# Side-chain substitutions in a minibinder for a molybdate-binding protein

Target, the molybdate ABC transporter substrate-binding protein from Bacillota (possibly one domain of it): MNKRGTWARLGRGAVLLALAAALLTGCGGQGGPGGAAENRPAAVKPAPSGQPLFAYVGAGLKEPVTEIAAQYEAQTGVKIELTFNNSGALLSQAETAKKGDIYIPGGKPFVEAAQKKGIIENVVGPIAYHVPAIITPKGNPAGIRDVRDLTRPGLKLVLPDKEATAIGKNAFKTFEQLGITAAVEKNILATVETLPKVSAMIGMGQGDAGIAEYSSVSNQKDKLEVLEIDPAVNVIDEIPCASLTFSTQKEQAKDFLSFMQKEGPGVFKKFGFKVPQQ

Starting minibinder, 70 residues: MKTLEEILEKAVDLAIKLFLNDDFDDDYFYVHFEDDDGNHQKAKVRYNKKEGKFVIEYDGDTYVFEYKRR

Here is the predicted structure of the unmutated complex.
Amino acid sequence: MNKRGTWARLGRGAVLLALAAALLTGCGGQGGPGGAAENRPAAVKPAPSGQPLFAYVGAGLKEPVTEIAAQYEAQTGVKIELTFNNSGALLSQAETAKKGDIYIPGGKPFVEAAQKKGIIENVVGPIAYHVPAIITPKGNPAGIRDVRDLTRPGLKLVLPDKEATAIGKNAFKTFEQLGITAAVEKNILATVETLPKVSAMIGMGQGDAGIAEYSSVSNQKDKLEVLEIDPAVNVIDEIPCASLTFSTQKEQAKDFLSFMQKEGPGVFKKFGFKVPQQ
Amino acid sequence: MKTLEEILEKAVDLAIKLFLNDDFDDDYFYVHFEDDDGNHQKAKVRYNKKEGKFVIEYDGDTYVFEYKRR
């Protein structure tokens, strides 16, 4: 038996172990109504639909989109419920469920794939650019200087999924253009399905380097260092925002797309993303 | 060069560090290694937060680890 817990094998000769019952204590609480100070109205807000919007959001975009959603709710009274995953898993989830209003993947090719499936209503963007970058532990103890250094034997790399994430897909395009893919793959310690997991693993000392979004270390500078990939070889996507054909709230979704197009780049820039010139 | 037990223990160690110390709502990653023949391999490591169990999928088999807190 492992001191940290117990193992069981399923499907072929598994050792079955007794499981301790977990006690679940659910406590539902609603806060009292808050008082709000009134100012004079400057403009008439759109009437809320009375229903939240549901958005599928690439996990690397979590911080700016969470703030954009909060700003939208403050101005319109419309709550946006957010789910975060890699862009490919979100597309599969949306298509299978046939529910939801908004899709914000890490790159334009994911919207194009969704358009071919006939599930996109409207698209705006680019809201920002999705820039692959190298991250290391603070101090860069492995001495990584550029993307070719990722081939050094014995390195331990943490990479995002090369098919499901925009950053992973584009980083591997860079590796292919440089002819280094096999050597990089030999150094992989772990591949992760969302970009925040790259930062988390590297930040806790599990790996010498990883590939993430350029802005992803902006709130972890005490643990992480970011290195730019040479623009001559980097592969950079545009971040789009789309509405879905099976939305039951198409006018509200369209209004959110307009809000994202107008206000989104400023919020993304605040979180360290590269954005279109205004 | 690694036994199945070593692969499973490494996978669970990384998963504990990732999923219990950083509060992610989801859910999996792959650990990469070389097998005894020198071939590149990977094991899928999943955390079932609702049940408090780690699930490792490798070579057609599924292994479940229930973590004991101290």

The site had two parts. Near the target's N-terminus, binder strand 4 paired with the backbone of target T6, A8 and L10, while binder helix 1 met target R4 and W7. Further along the target chain, binder strand 1 paired with target L189 and T191, and nearby binder side chains covered target V192 and the helix bearing K197, M201 and M204. All structures and effects on binding were computed rather than measured, and these predictions may be mistaken.

Each variant was made from the baseline, the best design up to that point. Substitutions always refer to the binder, and target residues are labelled as such.

1. K44F + V64I changed a strand 2 lysine with no lasting target contact and a strand 4 valine that lay against target L10 and shared a backbone hydrogen bond with target A8. Predicted binding was essentially unchanged, and the starting design remained the baseline. I64 kept both interactions, F44 reached target L19, and binder T62 met target V15. The extra hydrophobic contact brought no evident net benefit.

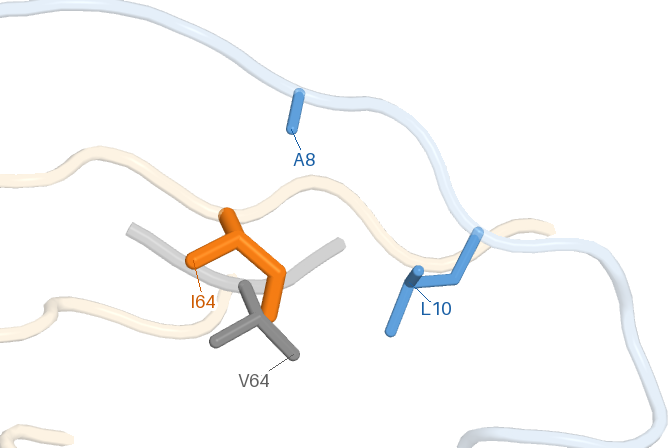
V64I beside target A8 and L10, with the old side chain in gray, the new one in orange and target residues in blue. Throughout, dashed lines are the polar contacts of just the one model drawn; the discussion ignores those that don't recur across predictions.

2. K44F alone replaced the same uninvolved lysine. Predicted binding was reduced. F44 found no steady partner, the binder shifted, and its Y28 lost a hydrogen bond to target E193. Comparison with variant 1 suggested that V64I had offset a cost of the phenylalanine.

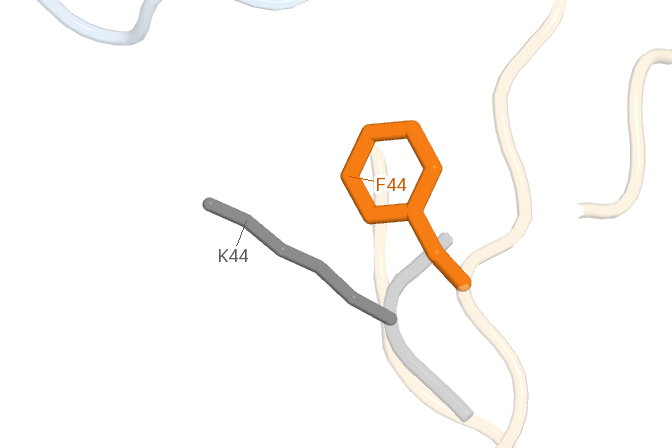
K44F, with no target residue near enough to be drawn.

3. I16V + E66D shortened a helix 1 residue that rested on target R4 and a strand 4 residue whose backbone paired with target T6. The result was a predicted loss. D66 preserved the pairing, but V16 no longer reached target R4, and binder F19 left target K197. Lost packing along the arginine was a plausible cause, although neither substitution was tried alone.

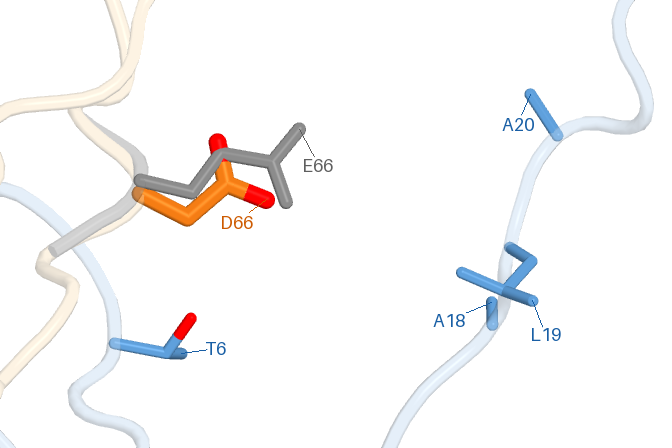
E66D with target T6, A18, L19 and A20.

4. I16L + F29W altered the isoleucine on target R4 and the strand 1 phenylalanine that sat against target V192 and M201. By the model, this variant was far less likely to bind. It could not be placed reliably on the target, so its contacts were unknown. Tryptophan may have been too bulky for the site, but the differently branched leucine could also have contributed.

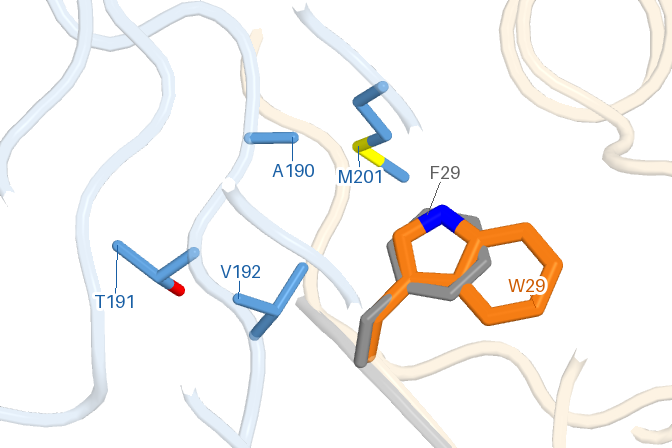
F29W with target A190, T191, V192 and M201.

5. K44F + E66Q + R70N involved two residues without stable target contacts, K44 and R70, and the backbone partner of target T6. The combination was expected to reduce affinity. Q66 kept its backbone bond, F44 only grazed target L16, and N70 remained free. The binder moved, losing the contacts of its F19, Y28 and Y67 with target K197, E193 and R4, respectively. The resemblance to variant 2 made K44F a reasonable suspect.

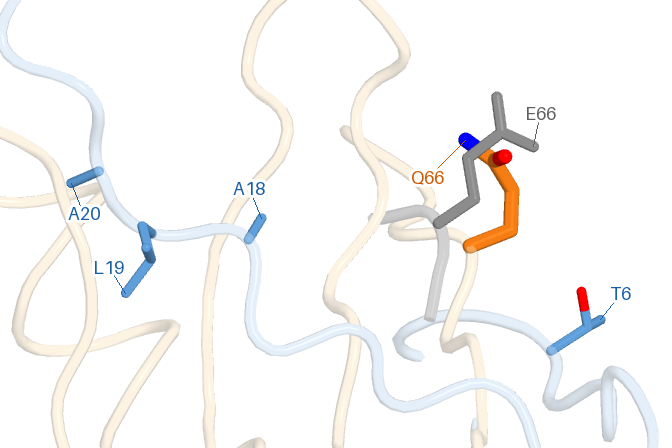
E66Q with target T6, A18, L19 and A20.

6. H40L + K68E replaced a strand 2 histidine that brushed target E185 and a loop lysine that touched target G5 and bonded to target R4 backbone to backbone. Predicted binding improved, and both substitutions entered the baseline. L40 settled against target E185 and K186, and E68 retained the lysine's contacts, though binder F19 left target K197. Leucine can pack along the aliphatic stems of charged residues, while glutamate may have suited the positive charge of target K3 and R4. Either could have explained the gain.

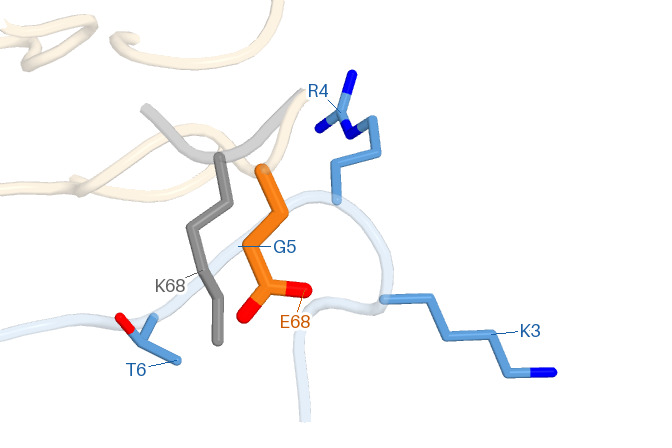
K68E beside target K3, R4, G5 and T6.

7. K10I + F19H + T62L changed a lysine at the edge of target L189, a phenylalanine now without a steady partner, and a threonine that met target L10 through both backbone pairing and packing. A predicted gain followed, and all three were carried forward. I10, H19 and L62 had much the same contacts as their predecessors. Elsewhere, binder K17 and D23 engaged target M204 and A200, respectively, while binder F24 withdrew from target K197 and A200. These contacts did not clearly explain the improvement.

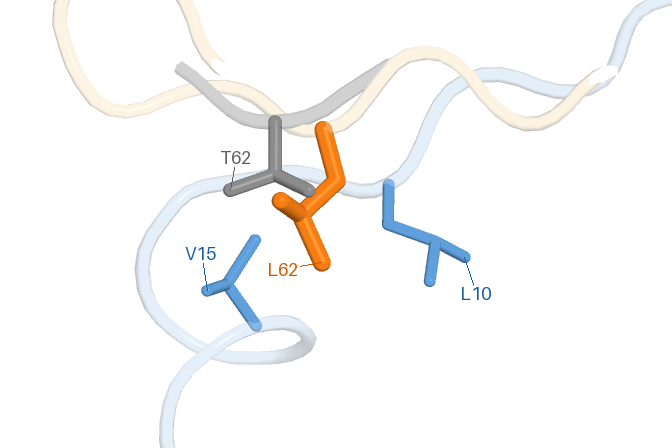
T62L with target L10 and V15.

8. E66P + E68Q altered the glutamates whose backbones bonded to target T6 and R4. Predicted binding was reduced. P66 made only glancing contact with target T6, Q68 disengaged, and the binder shifted. Proline lacks the amide hydrogen used in strand pairing, so it may have frayed this end of the sheet. Removing two negative charges near a basic target segment could also have mattered.

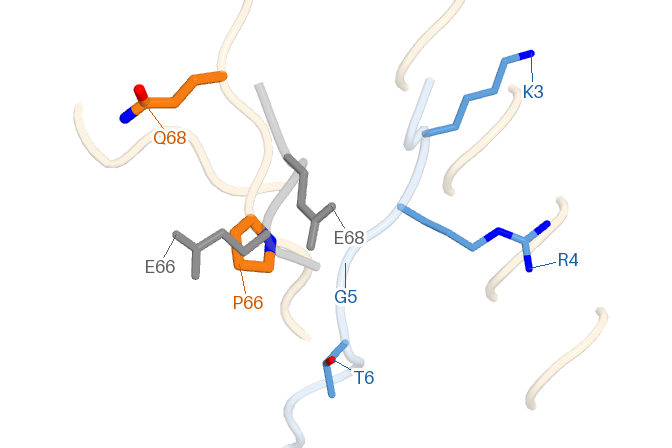
E66P + E68Q alongside target K3, R4, G5 and T6.

9. D13N + Y63F neutralized an aspartate that formed a salt bridge with target R4 and removed the hydroxyl from a tyrosine lying on target W7 and R9. The model rated this variant less likely to bind. F63 kept the ring's contacts, but N13 merely skimmed target K3, and the binder moved so that its R70 approached the like-charged target R4. The missing salt bridge seemed the likelier cause, though it was not isolated.

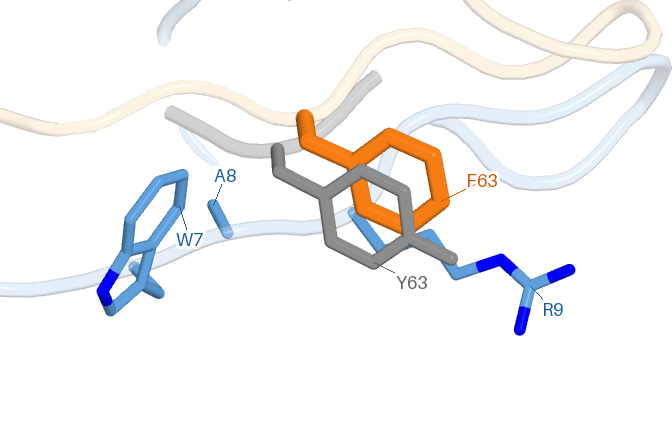
Y63F with target W7, A8 and R9.

10. L8V + I10H + L62M changed a leucine against target W7, an isoleucine lightly touching target L189, and the leucine paired with target L10. The predicted loss was large. All three positions kept their contacts, and M62 also reached target V15. However, the binder shifted, and its L18, D23 and Y28 lost interactions with target K197, A200 and E193, respectively. Altered packing of helix 1 may have disturbed that part of the site, but no single substitution could be blamed.

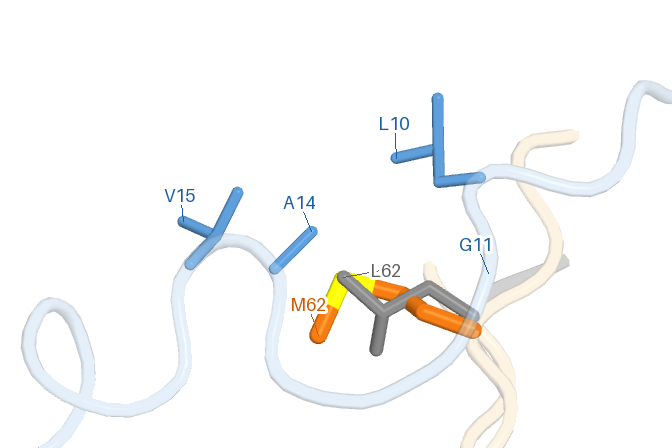
L62M with target L10, G11, A14 and V15.

11. D27G removed a loop side chain that formed a salt bridge with target K197. This substitution was expected to enhance affinity, and it joined the baseline. G27 itself scarcely met target E193, but its surroundings rearranged. Binder Y28 now engaged target E193 through a backbone hydrogen bond, binder F24 returned to target K197, and binder L18 moved from target K197 to A200. Glycine allows backbone angles that other residues disfavor, and a better-seated loop may have outweighed the salt bridge.

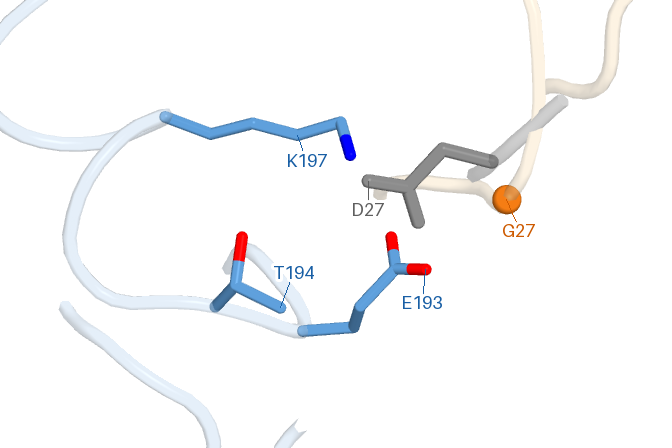
D27G with target E193, T194 and K197.

12. L62W + F65Y enlarged two strand 4 residues. In this baseline, L62 contacted target L10, V15 and L19, while F65 lay along target N2 and R4 through W7. Predicted binding fell. In the shifted complex, W62 retained only target L10, and Y65 gained a hydrogen bond to the backbone of target G5 but lost target N2 and R4. The new bond apparently did not make up for a poorer fit at one or both positions.

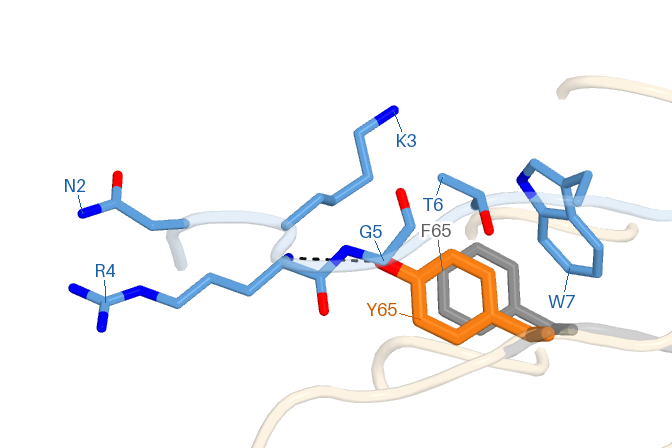
F65Y beside target N2 through W7.

13. F29V shrank the side chain that spanned target V192 and M201. Predicted binding was greatly reduced. V29 still touched target V192 but fell short of target M201, which binder L14 contacted instead, and binder L18 lost target A200. This single substitution suggested that filling the hydrophobic space at position 29 was central to the interface.

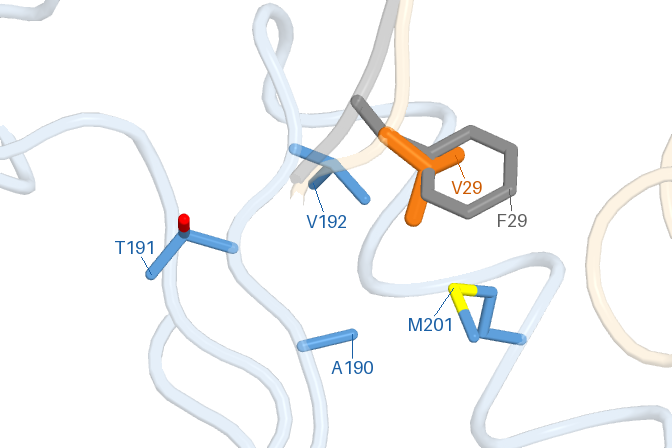
F29V with target A190, T191, V192 and M201.

14. L62T + E66Q restored threonine in place of the leucine on target L10, V15 and L19, and neutralized the backbone partner of target T6. Predicted binding stayed about level, so the baseline was kept. Both backbone bonds survived, T62 packed only against target L10, and binder E9 gained a salt bridge with target R4. The leucine's longer reach therefore seemed dispensable here, a caution against crediting T62L alone for variant 7.

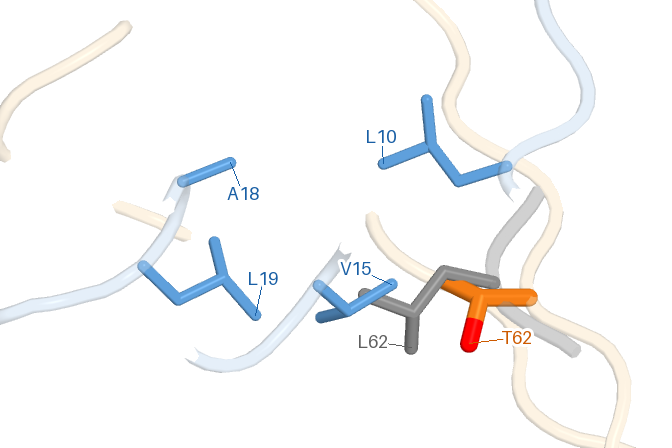
L62T with target L10, V15, A18 and L19.

15. F29M + K44F + V64I changed the ring on target V192 and M201, the free lysine, and the valine beside target A8 and L10. The outcome was a predicted loss. M29 and I64 kept those partners and F44 reached target L19, but binder contacts with target A200 and M204 gave way to others at target P196 and K197. Since K44F + V64I had been neutral on an earlier baseline, flexible methionine was probably an imperfect replacement for the rigid ring.

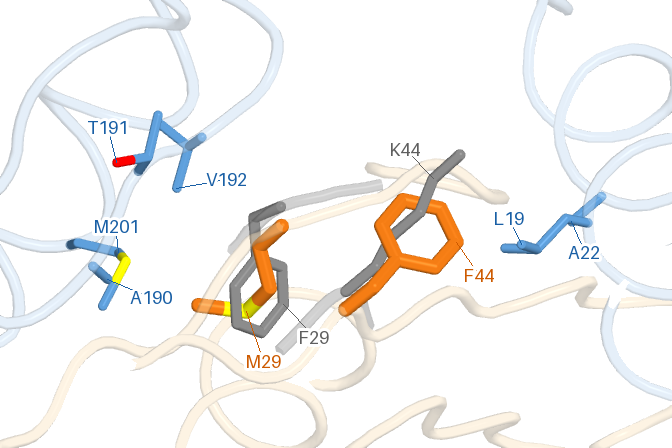
F29M + K44F with target L19, A22, V192 and M201.

16. E9D + Y30R + E51N altered a glutamate hydrogen-bonded to target N2 and W7, a tyrosine paired with the backbone of target T191, and a loop residue with no regular contact. Together they were expected to reduce affinity. D9 traded its hydrogen bonds for a salt bridge with target K3, R30 kept its pairing and added a salt bridge with target D161, and N51 grazed target A22. The new charge pairs may have been worth less than the bonds that the longer glutamate could make.

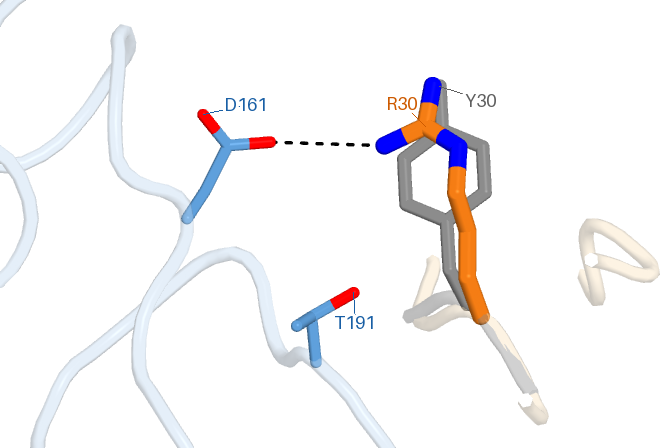
Y30R with target D161 and T191.

17. L8N + G27A replaced the leucine against target W7 and the loop glycine near target E193. Binding became much less likely, by the model. N8 hardly touched target W7, A27 just reached target K197, binder E9 lost its hydrogen bond to target W7, and binder L18 and D23 left target A200. A polar residue probably covered the tryptophan poorly, and alanine may have restricted the loop, but their shares could not be separated.

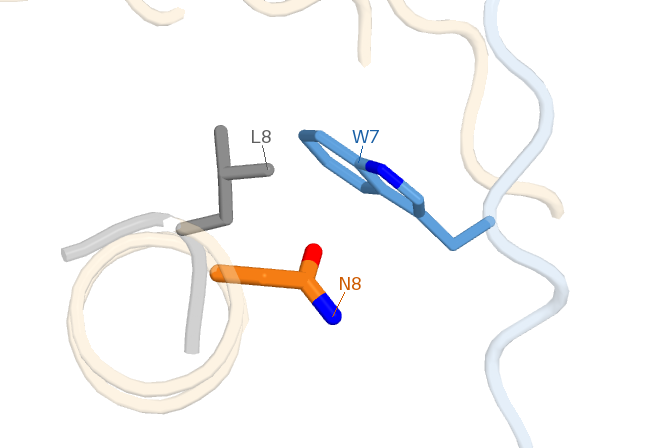
L8N beside target W7.

The best design overall was variant 11, which carried K10I + F19H + D27G + H40L + T62L + K68E. Its predicted binding was far better than that of the starting design, and its interface was modelled with confidence.

Final sequence: MKTLEEILEIAVDLAIKLHLNDDFDDGYFYVHFEDDDGNLQKAKVRYNKKEGKFVIEYDGDLYVFEYERR

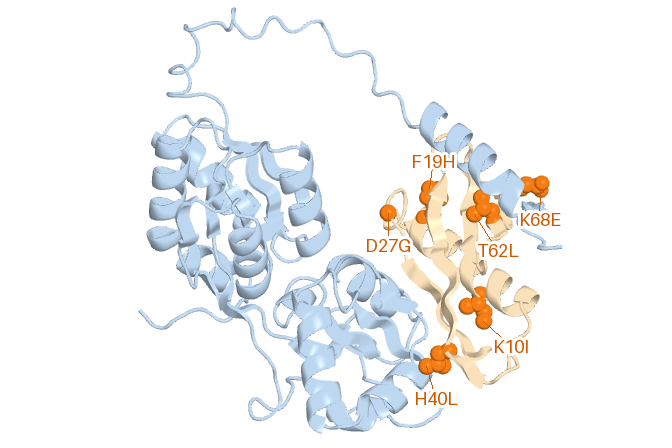
The final complex, with the target in pale blue, the binder in pale orange and side chains that differ from the start as orange spheres.

Against this target, the predictions favored a binder that paired backbones at both parts of the site: binder positions 62, 64, 66 and 68 with target L10, A8, T6 and R4, and binder positions 30 and 32 with target T191 and L189. Target W7 was best served by hydrophobic cover from binder L8, V12, I56, Y63 and F65, with a hydrogen bond from binder E9. Acidic binder residues D13, D59 and D61 complemented target R4, R12 and R9, respectively, and binder I16 added packing against target R4.

The clearest predicted preferences on the binder were phenylalanine at 29, against target V192 and M201, and glycine at 27 in the adjoining loop. Binder L40 and E68 were favored as a pair, and I10, H19 and L62 as a group. The predictions disfavored valine at 29 and phenylalanine at 44 on its own. On the weaker evidence of combined substitutions, they also argued against tryptophan or methionine at 29, smaller or polar residues at 8, shorter ones at 9 and 16, loss of the charge at 13, extra bulk at 62 and 65, and proline at 66.